Scientist: The target is an RTX toxin-activating lysine-acyltransferase from Sedimenticola, possibly just one domain of it. Its sequence: MKQKELRIVMPQRGDVVNEAEVLGASVWLWMHSNRHRLMTLHHLNQMLLPVIRQGQYVLAFEAGKPVFFFSWAYFDVAAEQRWLADPDRLFEEADWNSGDRAWLIDWVAPFGHSRRMRYLLDEALFPHSCIRLLSRNASGCRARILQHRGRKVTRDEARAYFAARPLPLPGMNTFARTVNTGHQG
The binder is a 120-residue nanobody, numbered straight along the chain. The starting design: EVQLAESGGGLVEPGGSLRLSCAASGRTFSINSLGWGRQAPGKQRELVATISKRGSASYVDSVKGRFTISRDNAKNTVYLQMNSLKPEDTAVYYCNAAVRERGLFQSDSWGQGTQVTVSS

Backbone model:
Amino acid sequence: MKQKELRIVMPQRGDVVNEAEVLGASVWLWMHSNRHRLMTLHHLNQMLLPVIRQGQYVLAFEAGKPVFFFSWAYFDVAAEQRWLADPDRLFEEADWNSGDRAWLIDWVAPFGHSRRMRYLLDEALFPHSCIRLLSRNASGCRARILQHRGRKVTRDEARAYFAARPLPLPGMNTFARTVNTGHQG
Amino acid sequence: EVQLAESGGGLVEPGGSLRLSCAASGRTFSINSLGWGRQAPGKQRELVATISKRGSASYVDSVKGRFTISRDNAKNTVYLQMNSLKPEDTAVYYCNAAVRERGLFQSDSWGQGTQVTVSS
Repeated sequence: MKQKELRIVMPQRGDVVNEAEVLGASVWLWMHSNRHRLMTLHHLNQMLLPVIRQGQYVLAFEAGKPVFFFSWAYFDVAAEQRWLADPDRLFEEADWNSGDRAWLIDWVAPFGHSRRMRYLLDEALFPHSCIRLLSRNASGCRARILQHRGRKVTRDEARAYFAARPLPLPGMNTFARTVNTGHQG
Repeated sequence: EVQLAESGGGLVEPGGSLRLSCAASGRTFSINSLGWGRQAPGKQRELVATISKRGSASYVDSVKGRFTISRDNAKNTVYLQMNSLKPEDTAVYYCNAAVRERGLFQSDSWGQGTQVTVSS
């Protein structure tokens, strides 16, 4: 009994895509996600379309069905500061690809594929990469910054990566922590 | 894939100034940011300044107010103006590019380095 194979679409590695088809698959995933189905067409235009147009996503299919969508932005310092001050605020499209600070924008896995996709991202797709993400508590009134490293990034390499990209200081009700397993120096 | 060529290092007295230059070539469309790092003897390399294509600059605390990073996008060239130099600034200075690559969000590309020595 084998796991069903995943078909991965990732424009950053050179896969050829039709943006309308990606949008359709992404919206289908949103409709099956408890959090995303409550979002408006305005949210779709502001948070989904820019990363699709920039090609900054991974889309996975299982047996022809969309099962997973992961997106990210590359912020410069100014765009990062605005993002962290108000993550729901509208940005110009160019902000999403403005600099070298990678941030998770969205993670949509409504059919239980999160663990499998995290393993695939860490081992095969982004084993040498670091990224930050904004994790909100259940009430949504507090947020925490998490720092993640791929499997082939050493603890020291991750520390250097994030130290080179220091977080903006005050005006946020958040806190940072270094990578998720034993990464404290 | 991205080639970085530094120049401008040398010997300078404490309190003096130097300007470093770095020309980027190759797949420059993939560059997310340009920057400068340094490695003092017996220490790990640290990135001290970065600048985005829109001119948004970031500095580590130890060089704020003394160092200024700038770039010329038409020439794909980044500069580091170093003023009020101190002996602790002595290091090999490396040009840096944060580059998008297939299978990675981003990786760092480094030049060969140029020596800066601050001594009396």
How does it sit?

Colleague: Mostly on its third loop, CDR3. There the binder's Phe105 lies against a greasy patch of the target: Phe70, Trp72, Phe126 and Ile131. Its Asp108 forms a salt bridge with the target's Arg165. In CDR2, Arg54 pairs with the target's Asp76 and Asp95, and Lys53 hydrogen-bonds to the backbone of Asn97. In CDR1, Asn32 and Ser33 meet Gly99 and Asp100. Remember that the structures are computed, and every verdict on binding is a prediction resting on a modeled interface, not a measurement.

Scientist: The first candidate pairs N32K in CDR1 with R54Q in CDR2. Does it gain or lose affinity?

Colleague: It is predicted to lose a lot, so the starting design stays the best design so far. Asn32 had rested on the target's Gly99 and Asp100, and Arg54 had its salt bridges. The model can't place either new side chain dependably. Gln carries no charge, so it can't replace those salt bridges, which may be part of the loss. The two substitutions came together, so neither can be blamed alone.

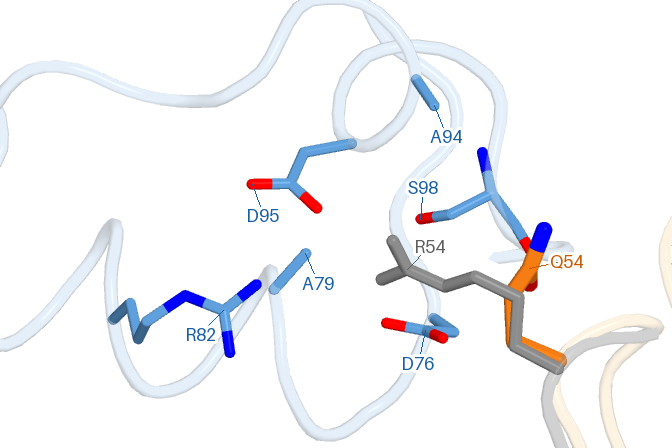
R54Q laid onto the earlier design's pose, with the old side chain in gray, the new one in orange, and target residues including Asp76, Arg82 and Asp95 in blue. Dashes in these pictures mark polar contacts in a single prediction; the text follows the consensus of the predictions, so the two can differ.

Scientist: Next, S58G at the edge of CDR2 with D108N in CDR3. Would I regret ordering that one?

Colleague: Very probably; predicted binding gets far worse, and nothing is carried forward. Ser58 made only slight contact with the target's Val77 and Arg101, while Asp108 held the salt bridge to Arg165. Neither replacement is placed with confidence. Asn is neutral, so losing the charge pairing is a plausible cause, though the pair doesn't prove it.

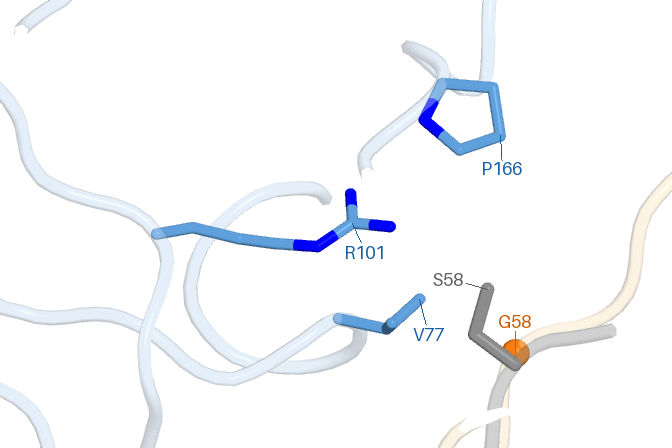
S58G, with the target's Val77, Arg101 and Pro166 drawn.

Scientist: Now a single substitution in CDR2, K53S. Stronger or weaker?

Colleague: Weaker, by prediction, so Lys53 stays. Its side chain had bonded to the backbone of the target's Asn97; Ser53 finds no steady partner. Ser is shorter and uncharged, and probably can't reach. The whole pose shifts too: Asn32 and Ser33 come away from Asp100, while the framework residues Gln44 and Leu47 gain contacts around Ala163 to Arg165.

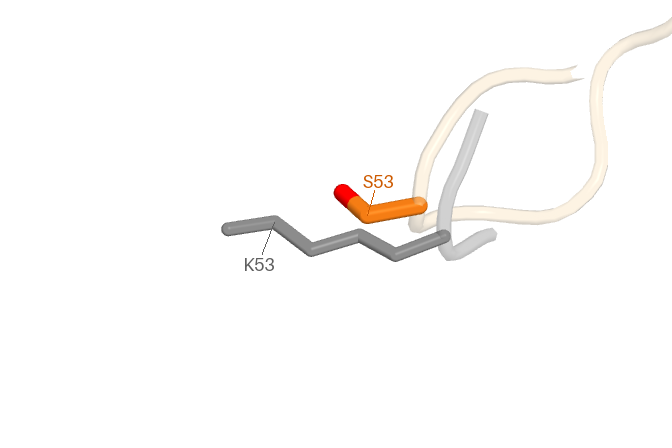
K53S, with the old binder laid onto the new pose; no target residue is near enough to be drawn.

Scientist: F105W, in the middle of CDR3: does it help, hurt, or do nothing?

Colleague: It helps, and by a large predicted margin, so Trp105 goes into the best design so far. The contacts don't explain why. Phe105 had touched the greasy patch broadly, whereas Trp105 rests mainly on the target's His128. It keeps a backbone hydrogen bond to Ser129, and the neighboring Leu104 picks up the one to Tyr74.

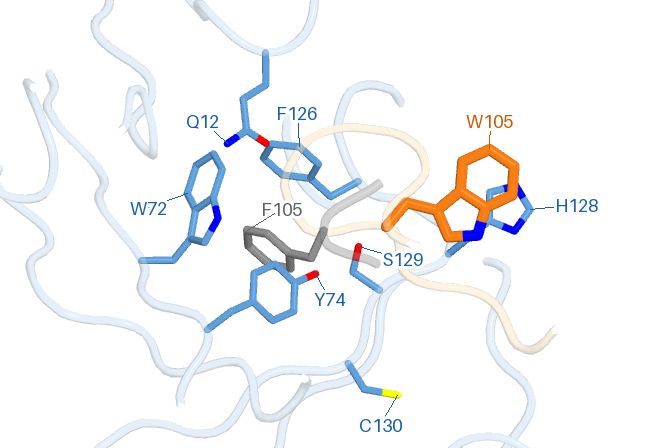
F105W, with target residues including Trp72, Tyr74, Phe126, His128 and Ser129 drawn.

Scientist: Building on that, R54K with D108T. Does the pair improve or worsen binding?

Colleague: It worsens it severely, according to the model, and both residues revert. Arg54 still had its salt bridges to Asp76 and Asp95; Asp108 was now only lightly in touch with Arg165. Neither new side chain settles reliably. Lys keeps the positive charge, so charge alone may not be enough at 54. But Thr108 gives up a negative charge at the same time, and the two effects can't be separated.

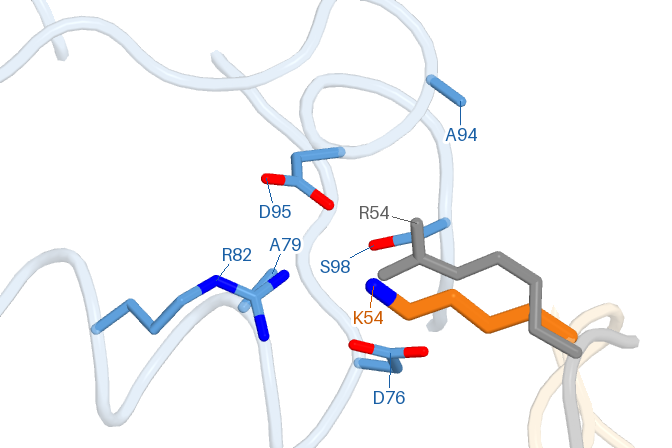
R54K laid onto the earlier design's pose, with target residues including Asp76, Arg82 and Asp95 drawn.

Scientist: N32H in CDR1 plus R102I in CDR3. Should I expect binding to stay intact or change?

Colleague: Expect a change, and a large one for the worse, so the best design so far stands. His32 keeps only a light touch on Gly99 and loses Asp100. Arg102 had hydrogen-bonded to the backbone of the target's Leu125; Ile102 merely grazes Gln12 and Arg13. An Ile side chain can't hydrogen-bond, which probably costs something. Leu104 also loses its backbone bonds to Tyr74 and Ser129. Which substitution matters more is unresolved.

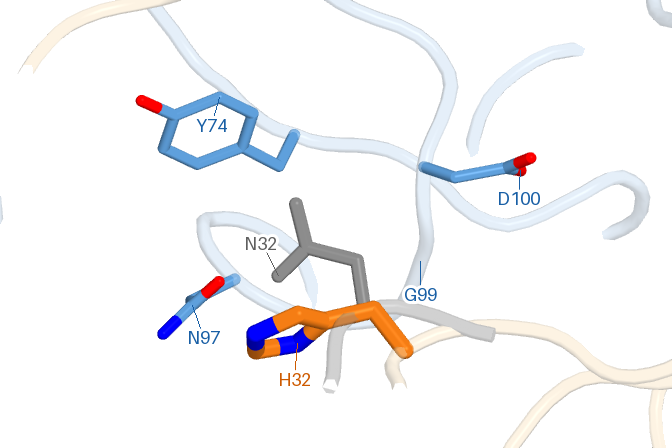
N32H, with the target's Tyr74, Asn97, Gly99 and Asp100 drawn.

Scientist: R54F in CDR2 with G103A in CDR3: is affinity gained or lost?

Colleague: Lost, and heavily, in the prediction; neither is kept. Arg54 had its two acidic partners, and Gly103 made backbone hydrogen bonds to the target's Gln12 and Tyr74. The model is unsure where Phe54 and Ala103 go. Phe has no charge to offer Asp76 and Asp95, a likely handicap, but Ala103 may contribute as well.

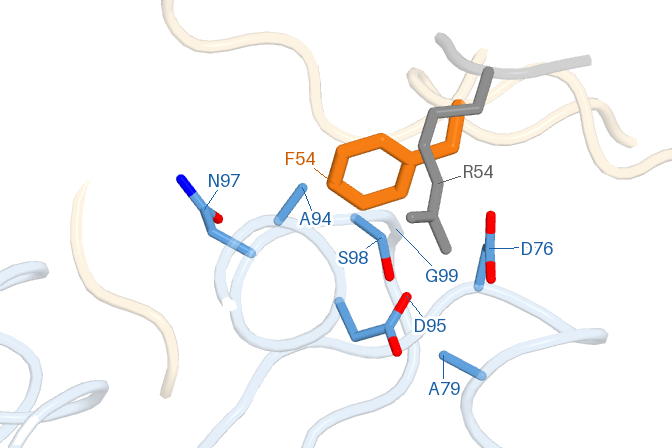
R54F laid onto the earlier design's pose, with target residues including Asp76, Asp95 and Asn97 drawn.

Scientist: And R54S with L104T, would that be an order to regret?

Colleague: Very likely, since predicted binding is far worse. The best design so far is unchanged. Leu104 had covered Phe70, Trp72, Phe126 and Ile131; Thr104 just brushes Gln12. Ser54 has no steady contact. Thr is smaller and more polar than Leu, so it probably suits that greasy patch poorly. The pose moves, and Trp105 gains Phe126 and Ser129, but Ser52 loses Asp76. Again, the blame is shared.

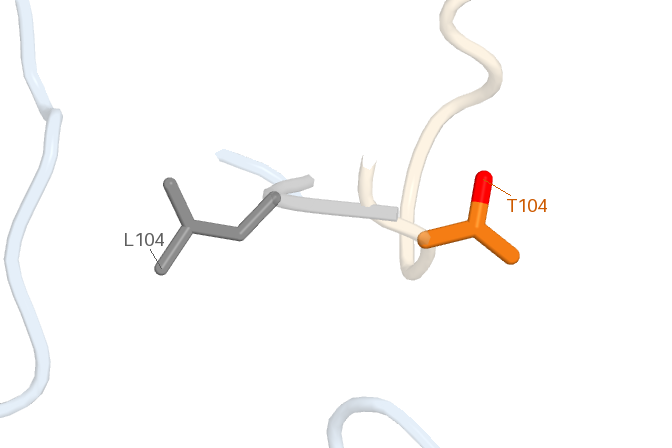
L104T, with the old binder laid onto the new pose; no target residue is near enough to be drawn.

Scientist: S56Y alone, in CDR2. Stronger or weaker?

Colleague: Weaker, the model says, so Ser56 remains. Its side chain had bonded to the backbone of the target's Ala78 while resting on Asp76. Tyr56 lies against both residues but loses that hydrogen bond, and Ser33 loses its own to Asp100. The extra size apparently doesn't repay those losses.

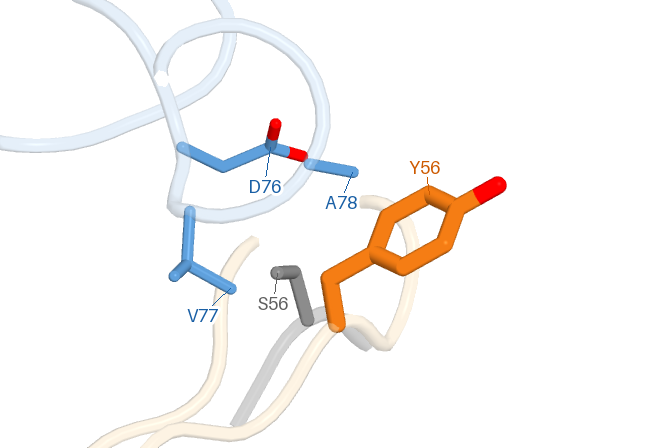
S56Y, with the target's Asp76, Val77 and Ala78 drawn.

Scientist: L104Q by itself: helps, hurts, or neutral?

Colleague: It hurts, with a large predicted drop, and Leu104 is retained. Gln104 gives up the greasy patch and both backbone hydrogen bonds, to Tyr74 and Ser129, for a slight touch on Gln12. A polar side chain is likely a poor substitute there. The pose shifts, and Asn32 and Ser33 lose contacts with Asp100.

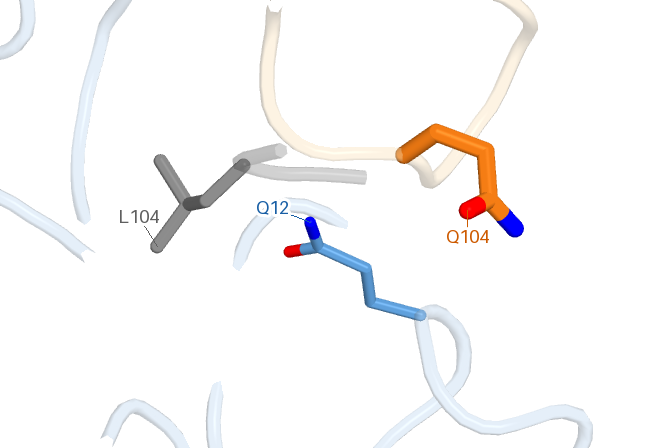
L104Q, with the old binder laid onto the new pose and the target's Gln12 drawn.

Scientist: G103H, also alone. Does it improve or worsen binding?

Colleague: It worsens it greatly, as predicted, so Gly103 stays. The backbone bonds to Gln12 and Tyr74 disappear, and His103 only skims Gln12 and Arg13. Next door, Leu104 loses Phe70, Ile131 and its bond to Ser129. The added bulk may be pushing Leu104 out of place.

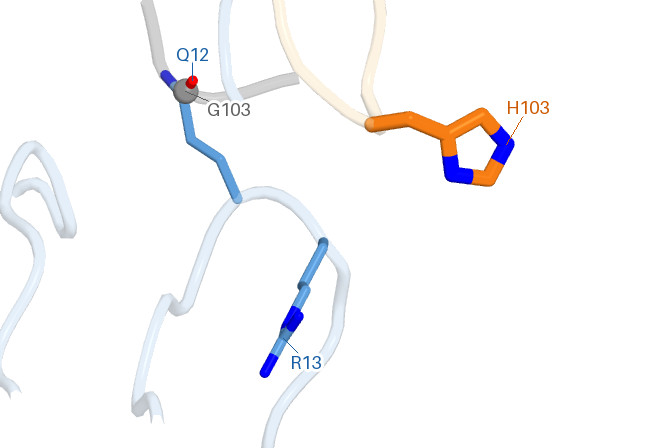
G103H, with the old binder laid onto the new pose and the target's Gln12 and Arg13 drawn.

Scientist: R54F again, now with G103V. Does binding stay intact or change?

Colleague: It changes, much for the worse in the prediction, and the best design so far holds. The salt bridges of Arg54 and the backbone bonds of Gly103 are what was at stake, and neither Phe54 nor Val103 is placed with confidence. The missing charge at 54 is again a fair suspicion, not a proven cause.

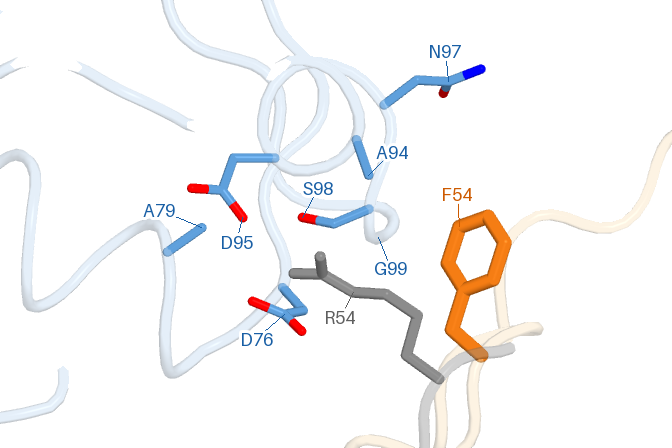
R54F, with target residues including Asp76, Asp95 and Asn97 drawn.

Scientist: L104Q returns, this time with W105L beside it. Gain or loss of affinity?

Colleague: A predicted gain, so both substitutions join the best design so far. Leu105 now covers Trp72, Phe126 and Ile131, with backbone bonds to Gln12, Tyr74 and Ser129. Gln104 sits against His128, much where Trp105 had been, and its backbone bonds to Gln12. The greasy role seems to pass from 104 to 105, which may be why Gln104 is tolerated here and not alone. W105L has no test of its own.

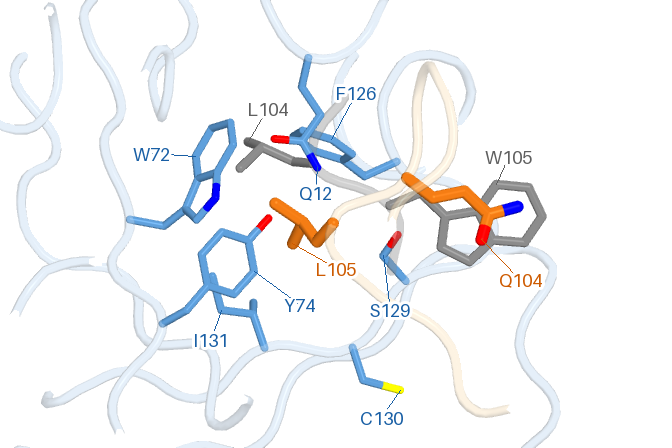
L104Q and W105L, with the old binder laid onto the new pose and target residues including Gln12, Trp72, Tyr74, Phe126 and Ile131 drawn.

Scientist: S33N in CDR1 with S58R in CDR2: one to regret?

Colleague: Most likely; predicted binding falls a long way, and both serines stay. Asn33 touches Asp100 as lightly as Ser33 did, and Arg58 finds no steady partner. Leu105 loses its backbone bond to Gln12, while Asp108 gains contact with Tyr161. These small differences don't account for so large a drop.

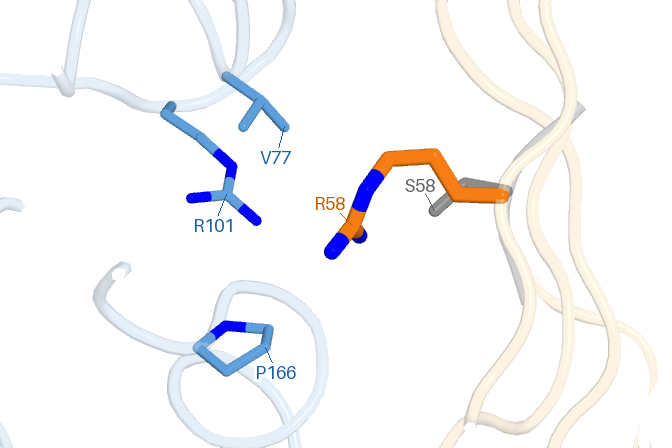
S58R, with the old binder laid onto the new pose and the target's Val77, Arg101 and Pro166 drawn.

Scientist: S33V in CDR1 together with G103H in CDR3. Stronger or weaker?

Colleague: Stronger, by prediction, and both are carried forward. Val33 rests on Gly99 and Asp100, where Ser33 had only a faint contact. His103 lies against Arg13 and Leu125, and its side chain hydrogen-bonds to the backbone of Ala124 and Leu125. Those added contacts plausibly help, but the credit is shared. His103 failed earlier beside Leu104 and Trp105, so its neighbors probably matter.

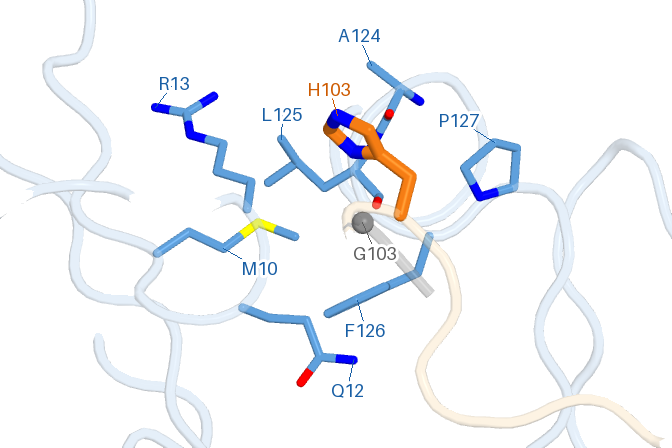
G103H, with target residues including Arg13, Ala124, Leu125 and Phe126 drawn.

Scientist: So which design is the overall best?

Colleague: This last one, predicted to bind far better than the start. It carries S33V, G103H, L104Q and F105L: EVQLAESGGGLVEPGGSLRLSCAASGRTFSINVLGWGRQAPGKQRELVATISKRGSASYVDSVKGRFTISRDNAKNTVYLQMNSLKPEDTAVYYCNAAVRERHQLQSDSWGQGTQVTVSS

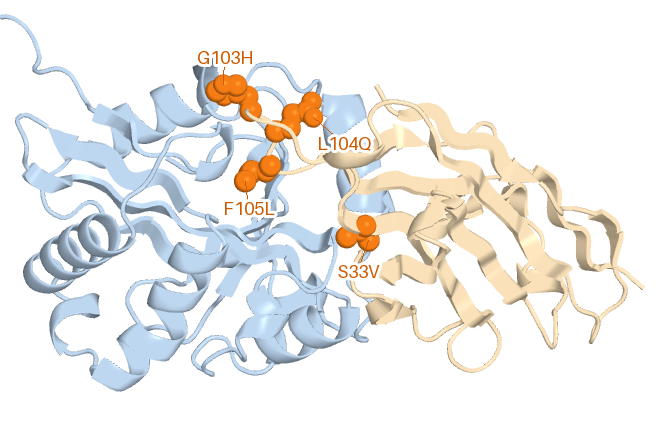
The whole final complex, with the target in pale blue, the binder in pale orange, and the side chains that differ from the start as orange spheres.

Scientist: What does this target want from a binder, then?

Colleague: The predictions favor a CDR3 that puts one greasy side chain on the patch of Trp72, Phe126 and Ile131. Leu105 does that in the final design, with polar Gln104 beside it against His128. Judge 103 to 105 as a unit: Gln104 and His103 each did badly alone in the earlier setting, yet both appear in the best design.

At 102, Arg is the safer choice, since it reaches the backbone of Arg13; Ile was tried only alongside N32H. Keep an acid at 108 facing Arg165, because neutral Asn and Thr both sat in failing pairs. In CDR2, keep Lys53 and a small Ser56, each supported by a single substitution. Arg54 is worth keeping too: Gln, Lys, Phe and Ser all fared badly there, though always with a partner, and it isn't among the final design's main contacts. At 33, a small greasy Val looks promising against Gly99 and Asp100, but it was never tested alone.

What to avoid is stripping charge from positions facing charged target residues, or changing one CDR3 residue without checking its neighbors. Whether any of these designs really binds is still unknown.